# Mutations in an antibody Fv designed against a Rieske domain-containing protein

The target is a Rieske domain-containing protein from Ignavibacteriota.

Target sequence: MKLCRDELLKENEGKRFLIDDIEVALFKVGGEIYALGNICPHQHSALIYEGFIEEGCVICPLHGWKFQLKDGIMPSGNRGLASYQVKVADGDVYVKILKKEMNW

Starting Fv, numbered sequentially along each chain: VH: QVQLQQSGAELVRAGSSVKMSCKASGYTFTKHAINWVKQRPGQGLEWIGYIFVGAEYTSYNEKFKGKTTLTVDRSSSTAYMQLRSLTSEDAAVYFCARQNVNLEEGRQSFFGSWGQGTTLTVSS VL: DIQMTQTTSSLSASLGDRVTISCRASQDIDNYVNWYQQKPDGTVKLLIYYASKLYSGVPSRFSGSGSGTDYSLTISNLEHEDIATYFCQQIDDEPTTFGGGTKLEIK

In silico complex, binder last:
């Protein structure tokens, strides 16, 4: 799904998108674009897009929970944020939203 | 230097509403939450809620839902708290406080700067 | 809601003393405890965060310790300026809650 122009994204800033009721936070860091879930698992605030960027991670601005940009995982290895595939084509940013497969 | 300057003391009739302010300076107003805390005479501190300024995202202590509304004016760097349907139980000192996060270690948060407090008196 | 209990509501000590103020949480709060000082004029300042970390500009005679449900604030070499009420706060879960406070007086 196309979300925005690449040039709309500023370095080290997040943008919030709502895609079929899924809260997505989009970041540009070091020229790379990352897409993460926007809801912090701590107290379920929709504020990850307002997070601080430090050393390849985004930090929730309320209580400081820290998530890796590349995969959404907390450095401790615990469950973190959803991470979505990103594609940039002709200056447009696309994000792929996949439903989880059910495992039996 | 971070400062939170609160509005002056209020004397208000029971049943009416009041709106008090918290003017922030010395930091990026939109990057932090402003918390509000109630202190009744002879009692401890009670958290009311916060507003994260940049997103205007609010969370309230359930006890204060329906009693309070938190808002901000970004152009004046001012946070507001409105209390409605005032009773004698609302007479207290009310503080605003800026919520901080420790970026170096993460998962550490605290109220690093406090306003001086606004005293609310409720008359019958 | 997580209850924070400071069983000692007031405390008298002499200049130069070492005092310890206790705070107990109703459940494990994983060191998400902050300590605040409220001066007699009503001014509130942060002293300690994350159970034991000294906030910038706070004198090193203040220290925090504890884990799990039991936490404490220690003040060494008491000075006149330490006359205040001290509050603990848990910030592990919403609503964030405070202890009832411990009033320190210098005799």
């Amino acid at each position: 799904m196309k979300l925005c122009r690449d040039e709309l994204l500023k370095e080290n800033e997040g943008k919030r998108f709502l895609i079929d009721d899924i809260e997505v936070a989009l970041f540009k860091v070091g020229g790379e674009i990352y897409a993460l879930g926007n809801i912090c698992p701590h107290q379920h605030s929709a504020l990850i897009y307002e997070g601080f960027i430090e050393e390849g991670c985004v930090i929730c601005p309320l209580h400081g929970w820290k998530f890796q940009l590349k995969d959404g995982i907390m450095p401790s290895g615990n469950r973190g944020l959803a991470s979505y595939q990103v594609k940039v084509a002709d200056g447009d940013v696309y994000v792929k939203i996949l439903k989880k497969e059910m495992n039996w | 230097q971070v400062q939170l300057q609160q509005s002056g003391a209020e004397l208000v009739r029971a049943g009416s509403s009041v709106k008090m302010s918290c003017k922030a300076s010395g930091y990026t107003f939109t990057k932090h939450a402003i918390n509000w805390v109630k202190q009744r005479p002879g009692q401890g501190l009670e958290w009311i809620g916060y507003i994260f300024v940049g997103a205007e995202y609010t969370s309230y202590n359930e006890k204060f839902k329906g009693k309070t509304t938190l808002t901000v004016d970004r152009s004046s760097s001012t946070a507001y708290m409105q209390l409605r349907s005032l009773t004698s139980e609302d007479a207290a000192v009310y503080f605003c406080a800026r919520q901080n996060v420790n970026l170096e270690e993460g998962r550490q948060s605290f109220f690093g700067s406090w306003g001086q407090g606004t005293t609310l008196t409720v008359s019958s | 809601d997580i209850q924070m209990t400071q069983t000692t509501s007031s405390l008298s000590a002499s200049l130069g003393d070492r005092v310890t103020i206790s705070c107990r949480a109703s459940q494990d709060i994983d060191n998400y405890v902050n300590w605040y000082q409220q001066k007699p004029d009503g001014t509130v300042k942060l002293l300690i965060y994350y159970a034991s970390k000294l906030y910038s500009g706070v004198p090193s005679r203040f220290s925090g310790s504890g884990s799990g449900t039991d936490y404490s604030l220690t003040i060494s070499n008491l000075e006149h300026e330490d006359i205040a009420t001290y509050f603990c706060q848990q910030i592990d879960d919403e609503p964030t809650t405070f202890g009832g406070g411990t009033k320190l007086e210098i005799k």

Every structure and binding outcome described here is a computational prediction, not a measurement.

## 1. VL D92→L/E94→S

In CDR-L3 of the starting design, the first incumbent, VL D92 hydrogen-bonds through its backbone to target H42, and VL E94 rests against target Q43. The mutant is about level by the score and is not adopted. VL L92 makes backbone bonds to both target residues, while VL S94 only grazes Q43. Backbone bonding needs no acidic side chain, which may explain the tolerance.

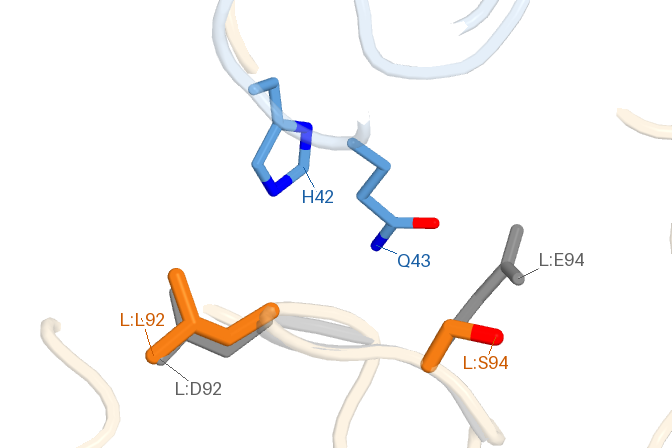
VL D92→L/E94→S beside target H42 and Q43, with old side chains in gray, new ones in orange and target residues in blue. These views use one predicted model apiece and draw its polar contacts as dashes; only those that persist from model to model count as bonds in the text.

## 2. VH Y57→Q/VL I91→P

VH Y57 in CDR-H2 covers target S45, A46 and L47, and VL I91 in CDR-L3 contacts target H63. This mutant is predicted to bind more tightly and becomes the incumbent. VH Q57 stays against L47 and hydrogen-bonds to the A46 backbone, whereas VL P91 scarcely reaches H63. VH K31 gains a bond to the target E50 backbone, and VH S109 loses its bond to target L62. An amide plausibly suits the exposed loop backbone, but neither mutation is isolated.

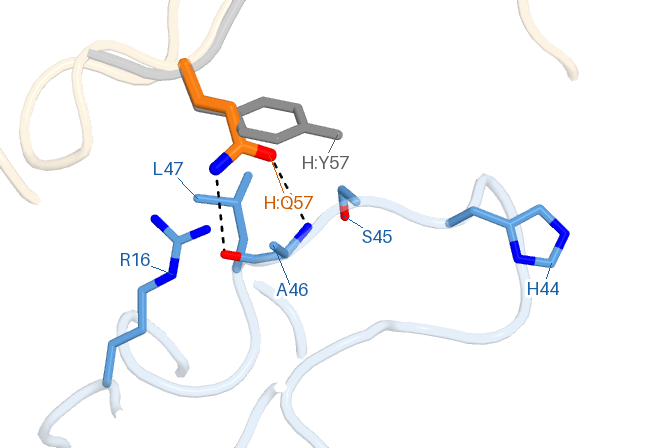
VH Y57→Q near target S45, A46 and L47.

## 3. VL P91→T

VL P91 lies at the fringe of target H63. Threonine is computed to be unfavorable, so proline stays. VL T91 brushes target H42 and H63, and VH R107 picks up target M74. These contacts do not explain the decline; proline may help by restraining CDR-L3.

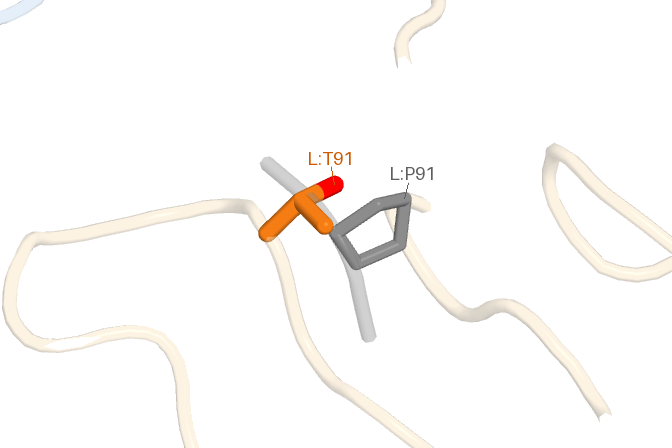
VL P91→T, with no target residue near enough to draw.

## 4. VH G106→T/R107→K

In CDR-H3, VH G106 skims target G64, while VH R107 pairs backbone to backbone with G64 and lies against target W65. The result is a better predicted binder, and both mutations are carried forward. VH T106 hydrogen-bonds to the backbone of target G64 and K66. VH K107 preserves the pairing and contacts both W65 and target M74, and VH L103 reaches target E54. The loop seems to fit this strand more closely, although the credit cannot be divided.

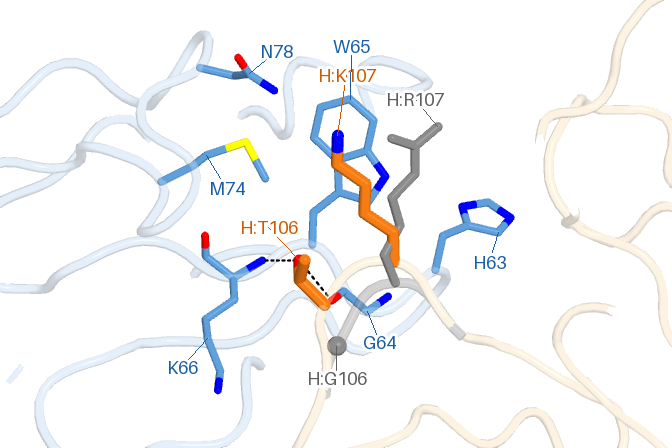
VH G106→T/R107→K near target G64, W65, K66 and M74.

## 5. VH A55→H

VH A55 in CDR-H2 sits against Y49 in a target helix. With histidine, the design is far inferior by the score, and the incumbent stands. VH H55 finds no stable partner, and VH V101 loses contact with target L62. The ring may be too large for this site, disturbing the fit farther away.

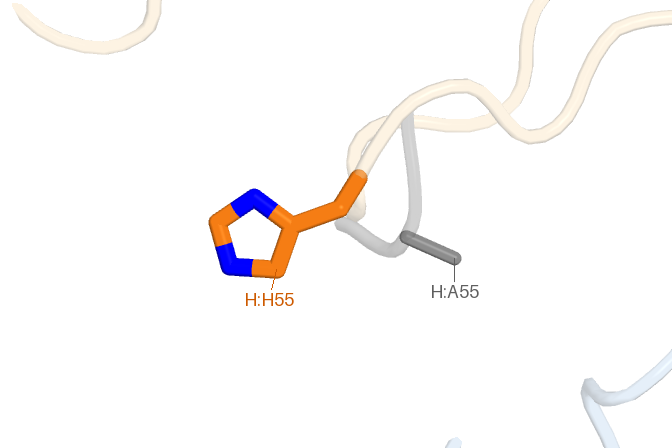
VH A55→H, with the earlier binder overlaid on the new pose and no target residue near enough to draw.

## 6. VL E94→N

VL E94 leans on target Q43. Asparagine is computed to be favorable, making this mutant the incumbent. VL N94 itself hardly meets Q43, but VL D92 gains a backbone bond to it. A shorter, neutral side chain may let CDR-L3 settle closer. Serine brings no gain in mutant 1, though there VL D92 is also replaced.

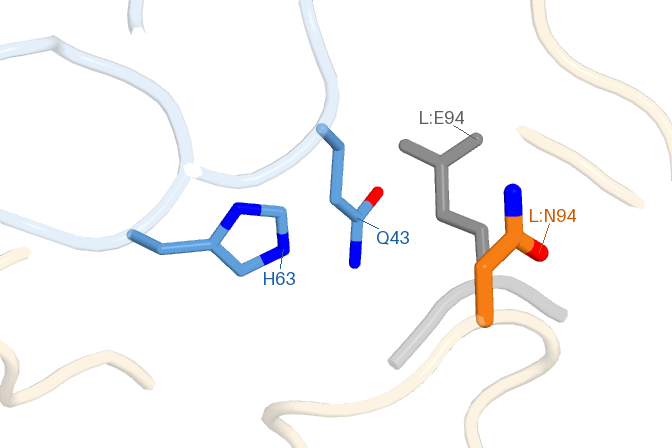
VL E94→N near target Q43 and H63.

## 7. VH G54→Y

VH G54 in CDR-H2 makes glancing contact with target E50. The tyrosine mutant is a much poorer predicted binder and is set aside. Its complex cannot be modelled reliably, so no new contacts can be assigned. There may be no room for a ring beside the helix, or the loop may need glycine's backbone freedom.

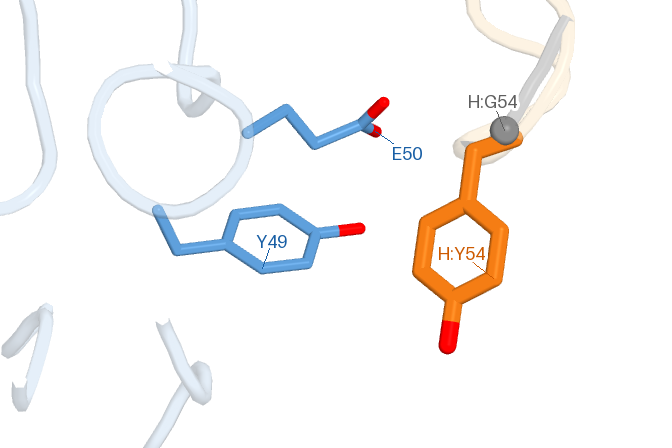
VH G54→Y near target Y49 and E50.

## 8. VH Y50→I/V101→W

VH Y50 in CDR-H2 contacts target L62, and VH V101 in CDR-H3 nestles among target F52, P61, L62, H63 and G64. Together the mutations are computed to be strongly unfavorable, and neither is kept. The binding orientation becomes uncertain. Tryptophan could overfill the space that valine occupies, though losing the tyrosine ring beside L62 could matter as well.

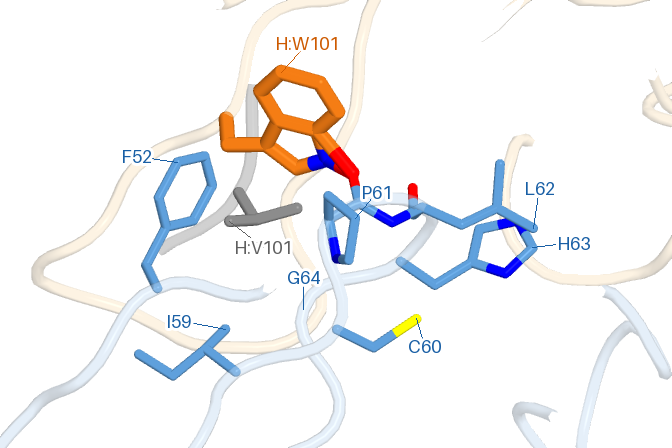
VH V101→W among target F52 and P61 to G64.

## 9. VH F52→Y/L103→I

VH F52 in CDR-H2 meets target L47, E50 and P61, while VH L103 in CDR-H3 covers target F52 and I59. The mutant is predicted to bind far more weakly, leaving the incumbent in place. VH Y52 retains its neighbors and adds a hydrogen bond to E50, but VH K31 loses its bonds to the backbone of target E50 and G51. VH I103 leaves the hydrophobic patch and bonds through its backbone to target K66. The new polar contacts apparently cannot offset these losses.

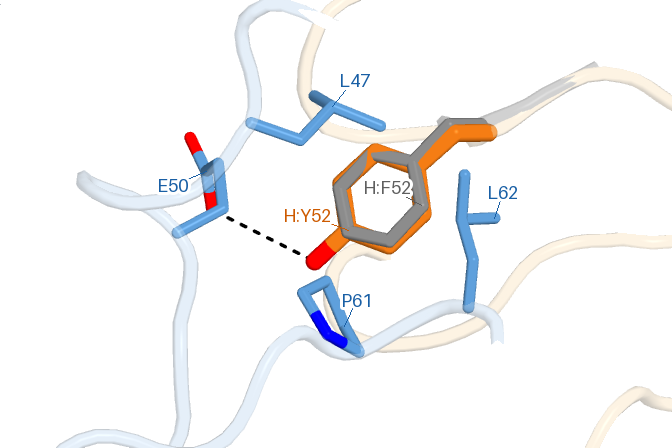
VH F52→Y near target L47, E50, P61 and L62.

## 10. VH K31→I/V101→I

VH K31 in CDR-H1 forms a salt bridge with target E50, bonds to the backbone of E50 and G51, and touches target F52. VH V101 sits between target F52 and P61 to G64. By the score this pair is far inferior, and it is discarded. VH I101 keeps valine's partners, but VH I31 retains only F52. Despite some peripheral gains, CDR-H3 loses contacts with target I59, L62 and K66. Removing lysine's charge and hydrogen bonds is a likely cost, and the larger residue at VH 101 may add to it.

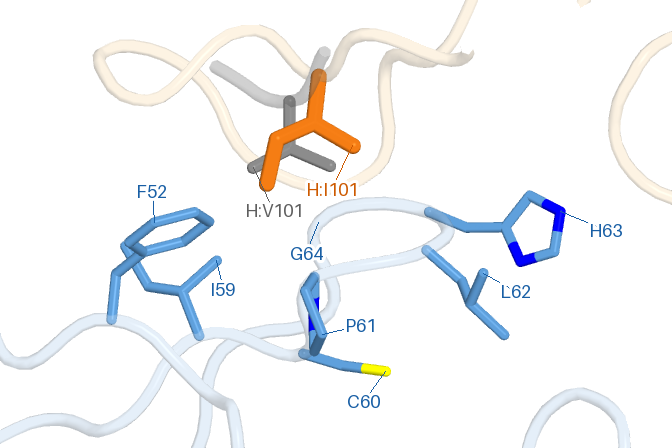
VH V101→I among target F52 and P61 to G64.

## 11. VH Q99→S/L103→N

VH Q99 in CDR-H3 lies against target L62 and hydrogen-bonds to its backbone, and VH L103 contacts target F52 and I59. A much poorer predicted binder results, so the incumbent remains. VH S99, probably too short, has no lasting contact. VH N103 keeps I59 and bonds to target E54 but gives up F52, and VH K31 loses its hold on target F52 and the E50 and G51 backbone. As in mutant 9, replacing leucine accompanies this loosening of VH K31, suggesting that the two support each other.

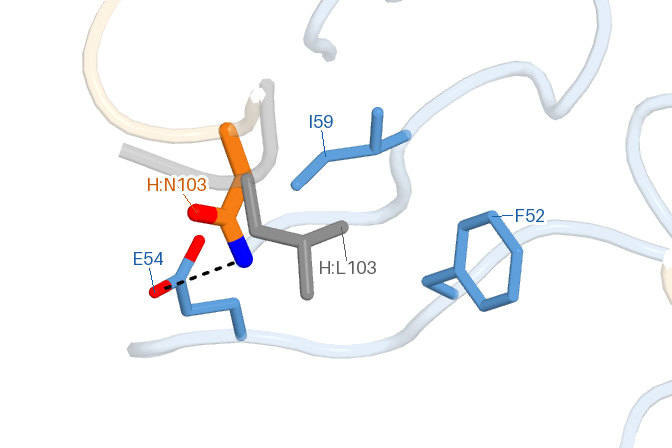
VH L103→N near target F52, E54 and I59.

## 12. VH A55→M

In the current incumbent, VH A55 lightly touches target L47, Y49 and E50. Methionine is computed to be strongly unfavorable and is not retained. VH M55 does settle against L47 and Y49, so the contacts alone do not explain the result. Taken with the histidine mutant, it suggests that this position needs a small side chain.

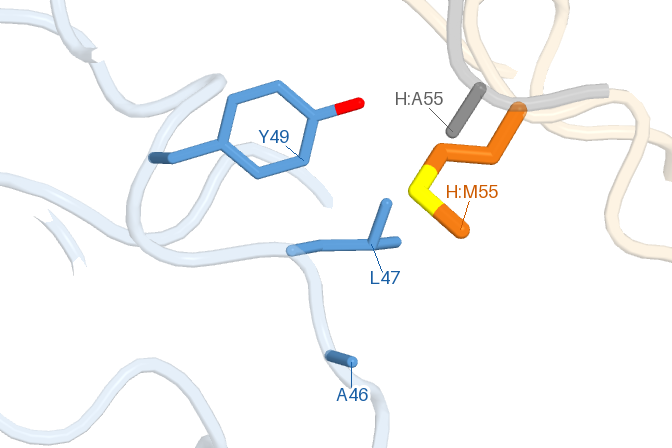
VH A55→M near target A46, L47 and Y49.

## 13. VH K107→Y/VL D92→S

VH K107 pairs with the target G64 backbone and lies along W65 and M74. VL D92 makes backbone bonds to target H42 and Q43 and now also a side-chain bond to H42. This mutant is predicted to bind much more weakly and is dropped. No dependable model of the complex emerges. A rigid ring may fit poorly where lysine bends, and serine may not reach H42, but the effects cannot be separated.

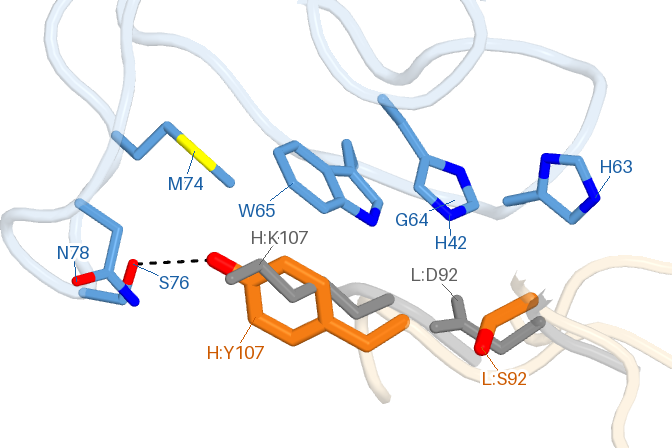
VH K107→Y/VL D92→S near target H42, G64, W65 and M74.

## 14. VL D92→L/D93→H

VL D92 hydrogen-bonds to target H42 and Q43, and its CDR-L3 neighbor D93 just reaches Q43. The mutant is inferior by the score, and both aspartates stay. VL L92 keeps only the backbone bond to H42, VL H93 remains marginal, and VL N94 moves against Q43. Leucine is tolerated in mutant 1, where the incumbent lacks the side-chain bond to H42, so its cost may depend on context or the fault may lie with VL H93.

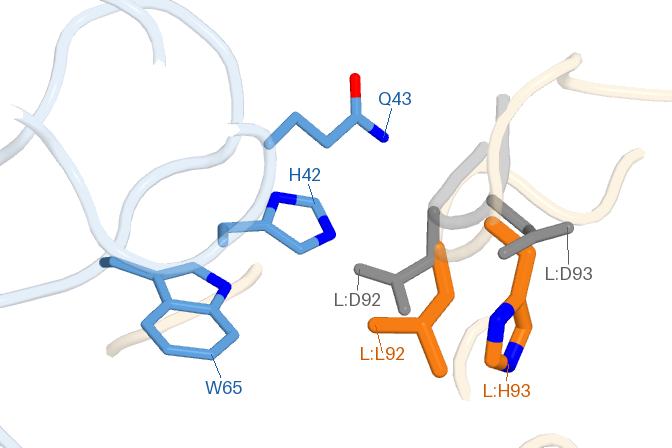
VL D92→L/D93→H near target H42, Q43 and W65.

## 15. VH Q57→F/K107→D

VH Q57 bonds to the target A46 backbone and touches L47, while VH K107 pairs with target G64 and spans W65 and M74. The combination is a far poorer predicted binder and is not adopted. VH F57 contacts target S45 and L47 but cannot form the side-chain bond. VH D107 keeps G64 and W65 but loses M74. The missing bond, the shorter side chain and the reversed charge could each contribute.

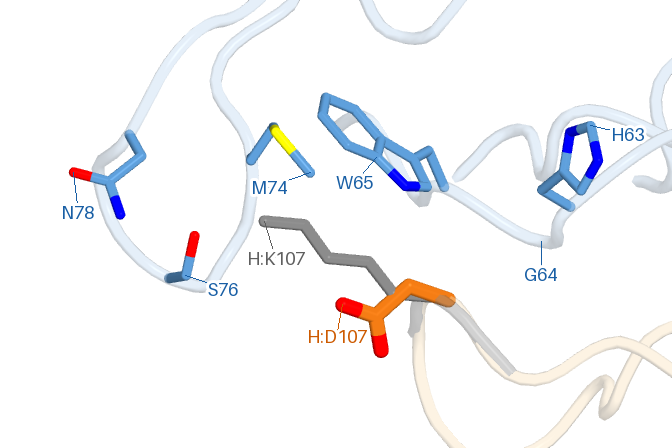
VH K107→D near target G64, W65 and M74.

## 16. VH K31→R/V101→Q

VH K31 engages target E50, G51 and F52, and VH V101 fills the space between target F52 and P61 to G64. These mutations are computed to be strongly unfavorable, and the incumbent is unchanged. VH R31 keeps G51 and F52 but loses E50 despite its positive charge. VH Q101 bonds to the backbone of P61 and L62 while giving up F52 and H63. VH Q108 also loses its backbone pairing with H63, though VH L103 gains a bond to target K66. Side-chain shape probably matters here as well as charge and polarity.

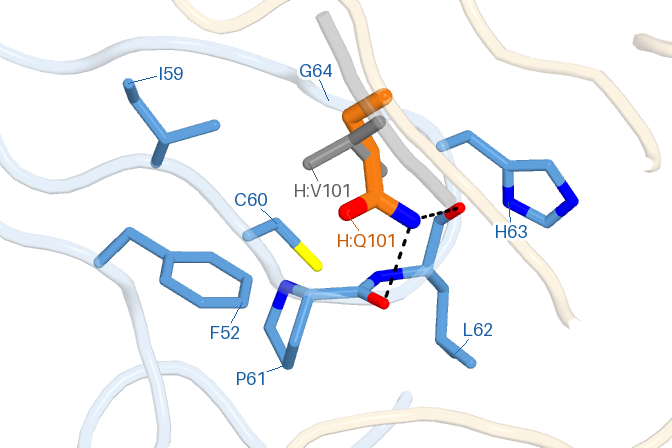
VH V101→Q among target F52 and P61 to G64.

## 17. VH T106→Q

VH T106 hydrogen-bonds to the backbone of target G64 and K66. Glutamine leaves predicted binding essentially unchanged, and threonine is kept. VH Q106 lies against K66 without those bonds, and the backbone bonds from VH E104 to K66 and from VH Q108 to target H63 also disappear. Either the new contact compensates or these bonds contribute little, which cautions against crediting threonine for mutant 4.

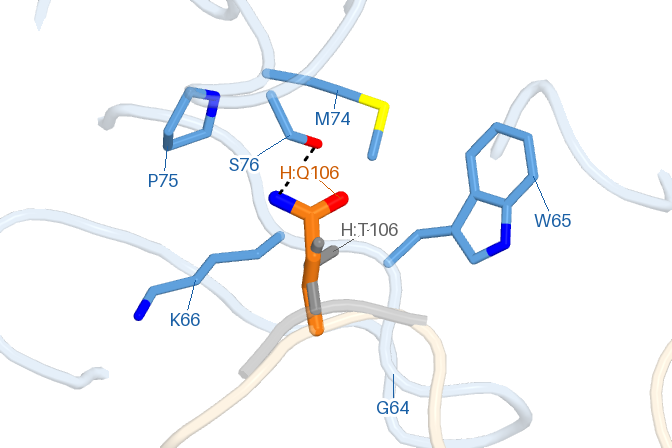
VH T106→Q near target G64, W65 and K66.

## 18. VH E104→L

VH E104 in CDR-H3 bonds through its backbone to target K66. Leucine is computed to be roughly neutral, so the incumbent stays. VH L104 only grazes K66, implying that neither the bond nor the negative charge is essential.

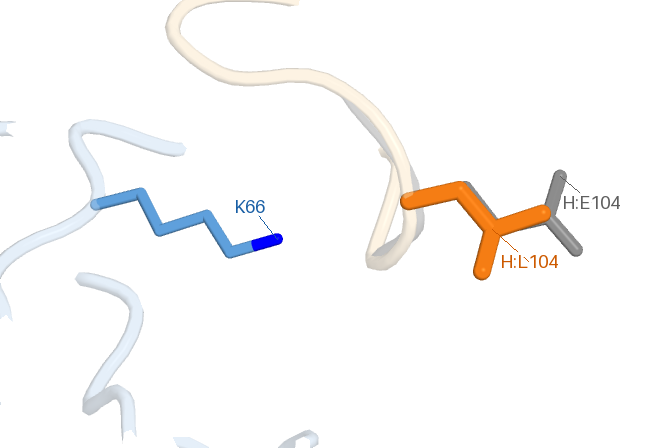
VH E104→L beside target K66.

## The best design and the target's preferences

The best design is mutant 6, which carries VH Y57→Q/G106→T/R107→K and VL I91→P/E94→N. It is a far better predicted binder than the starting Fv, and its interface is modelled with confidence.

Final sequence: VH: QVQLQQSGAELVRAGSSVKMSCKASGYTFTKHAINWVKQRPGQGLEWIGYIFVGAEQTSYNEKFKGKTTLTVDRSSSTAYMQLRSLTSEDAAVYFCARQNVNLEETKQSFFGSWGQGTTLTVSS VL: DIQMTQTTSSLSASLGDRVTISCRASQDIDNYVNWYQQKPDGTVKLLIYYASKLYSGVPSRFSGSGSGTDYSLTISNLEHEDIATYFCQQPDDNPTTFGGGTKLEIK

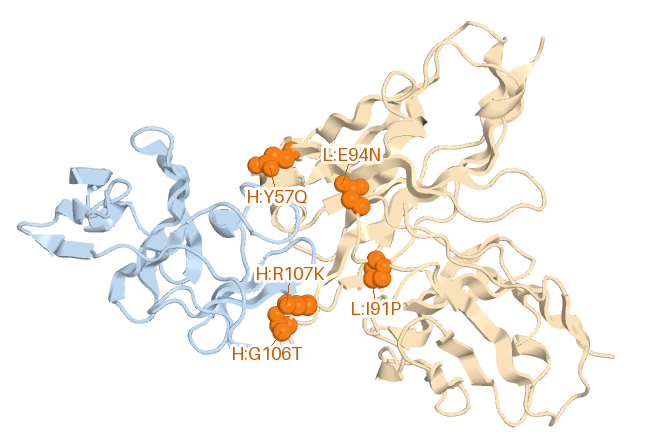
The final complex, with the target in pale blue, the binder in pale orange and side chains that differ from the start as orange spheres.

The predictions favor close hydrophobic packing around target L47, F52, I59, P61 and L62, supplied by aromatic VH Y50 and F52, compact VH V101, and VH L103. Around this core they favor polar groups with the reach to meet specific partners: VH K31 at target E50 and G51, VH Q57 at the A46 backbone, VH Q99 at the L62 backbone, and VL D92 at H42. VH K107 adds backbone pairing with target G64 and a long, flexible side chain over W65 and M74. These preferences come mainly from paired mutations, so their individual weights are uncertain.

Single mutations support glycine at VH 54, alanine at VH 55, proline over threonine at VL 91, and asparagine over glutamate at VL 94. VH 104 and 106, beside target K66, appear more permissive. The predictions argue against adding bulk beside target Y49 and E50, and against giving up core packing or the VH K31 salt bridge for new hydrogen bonds.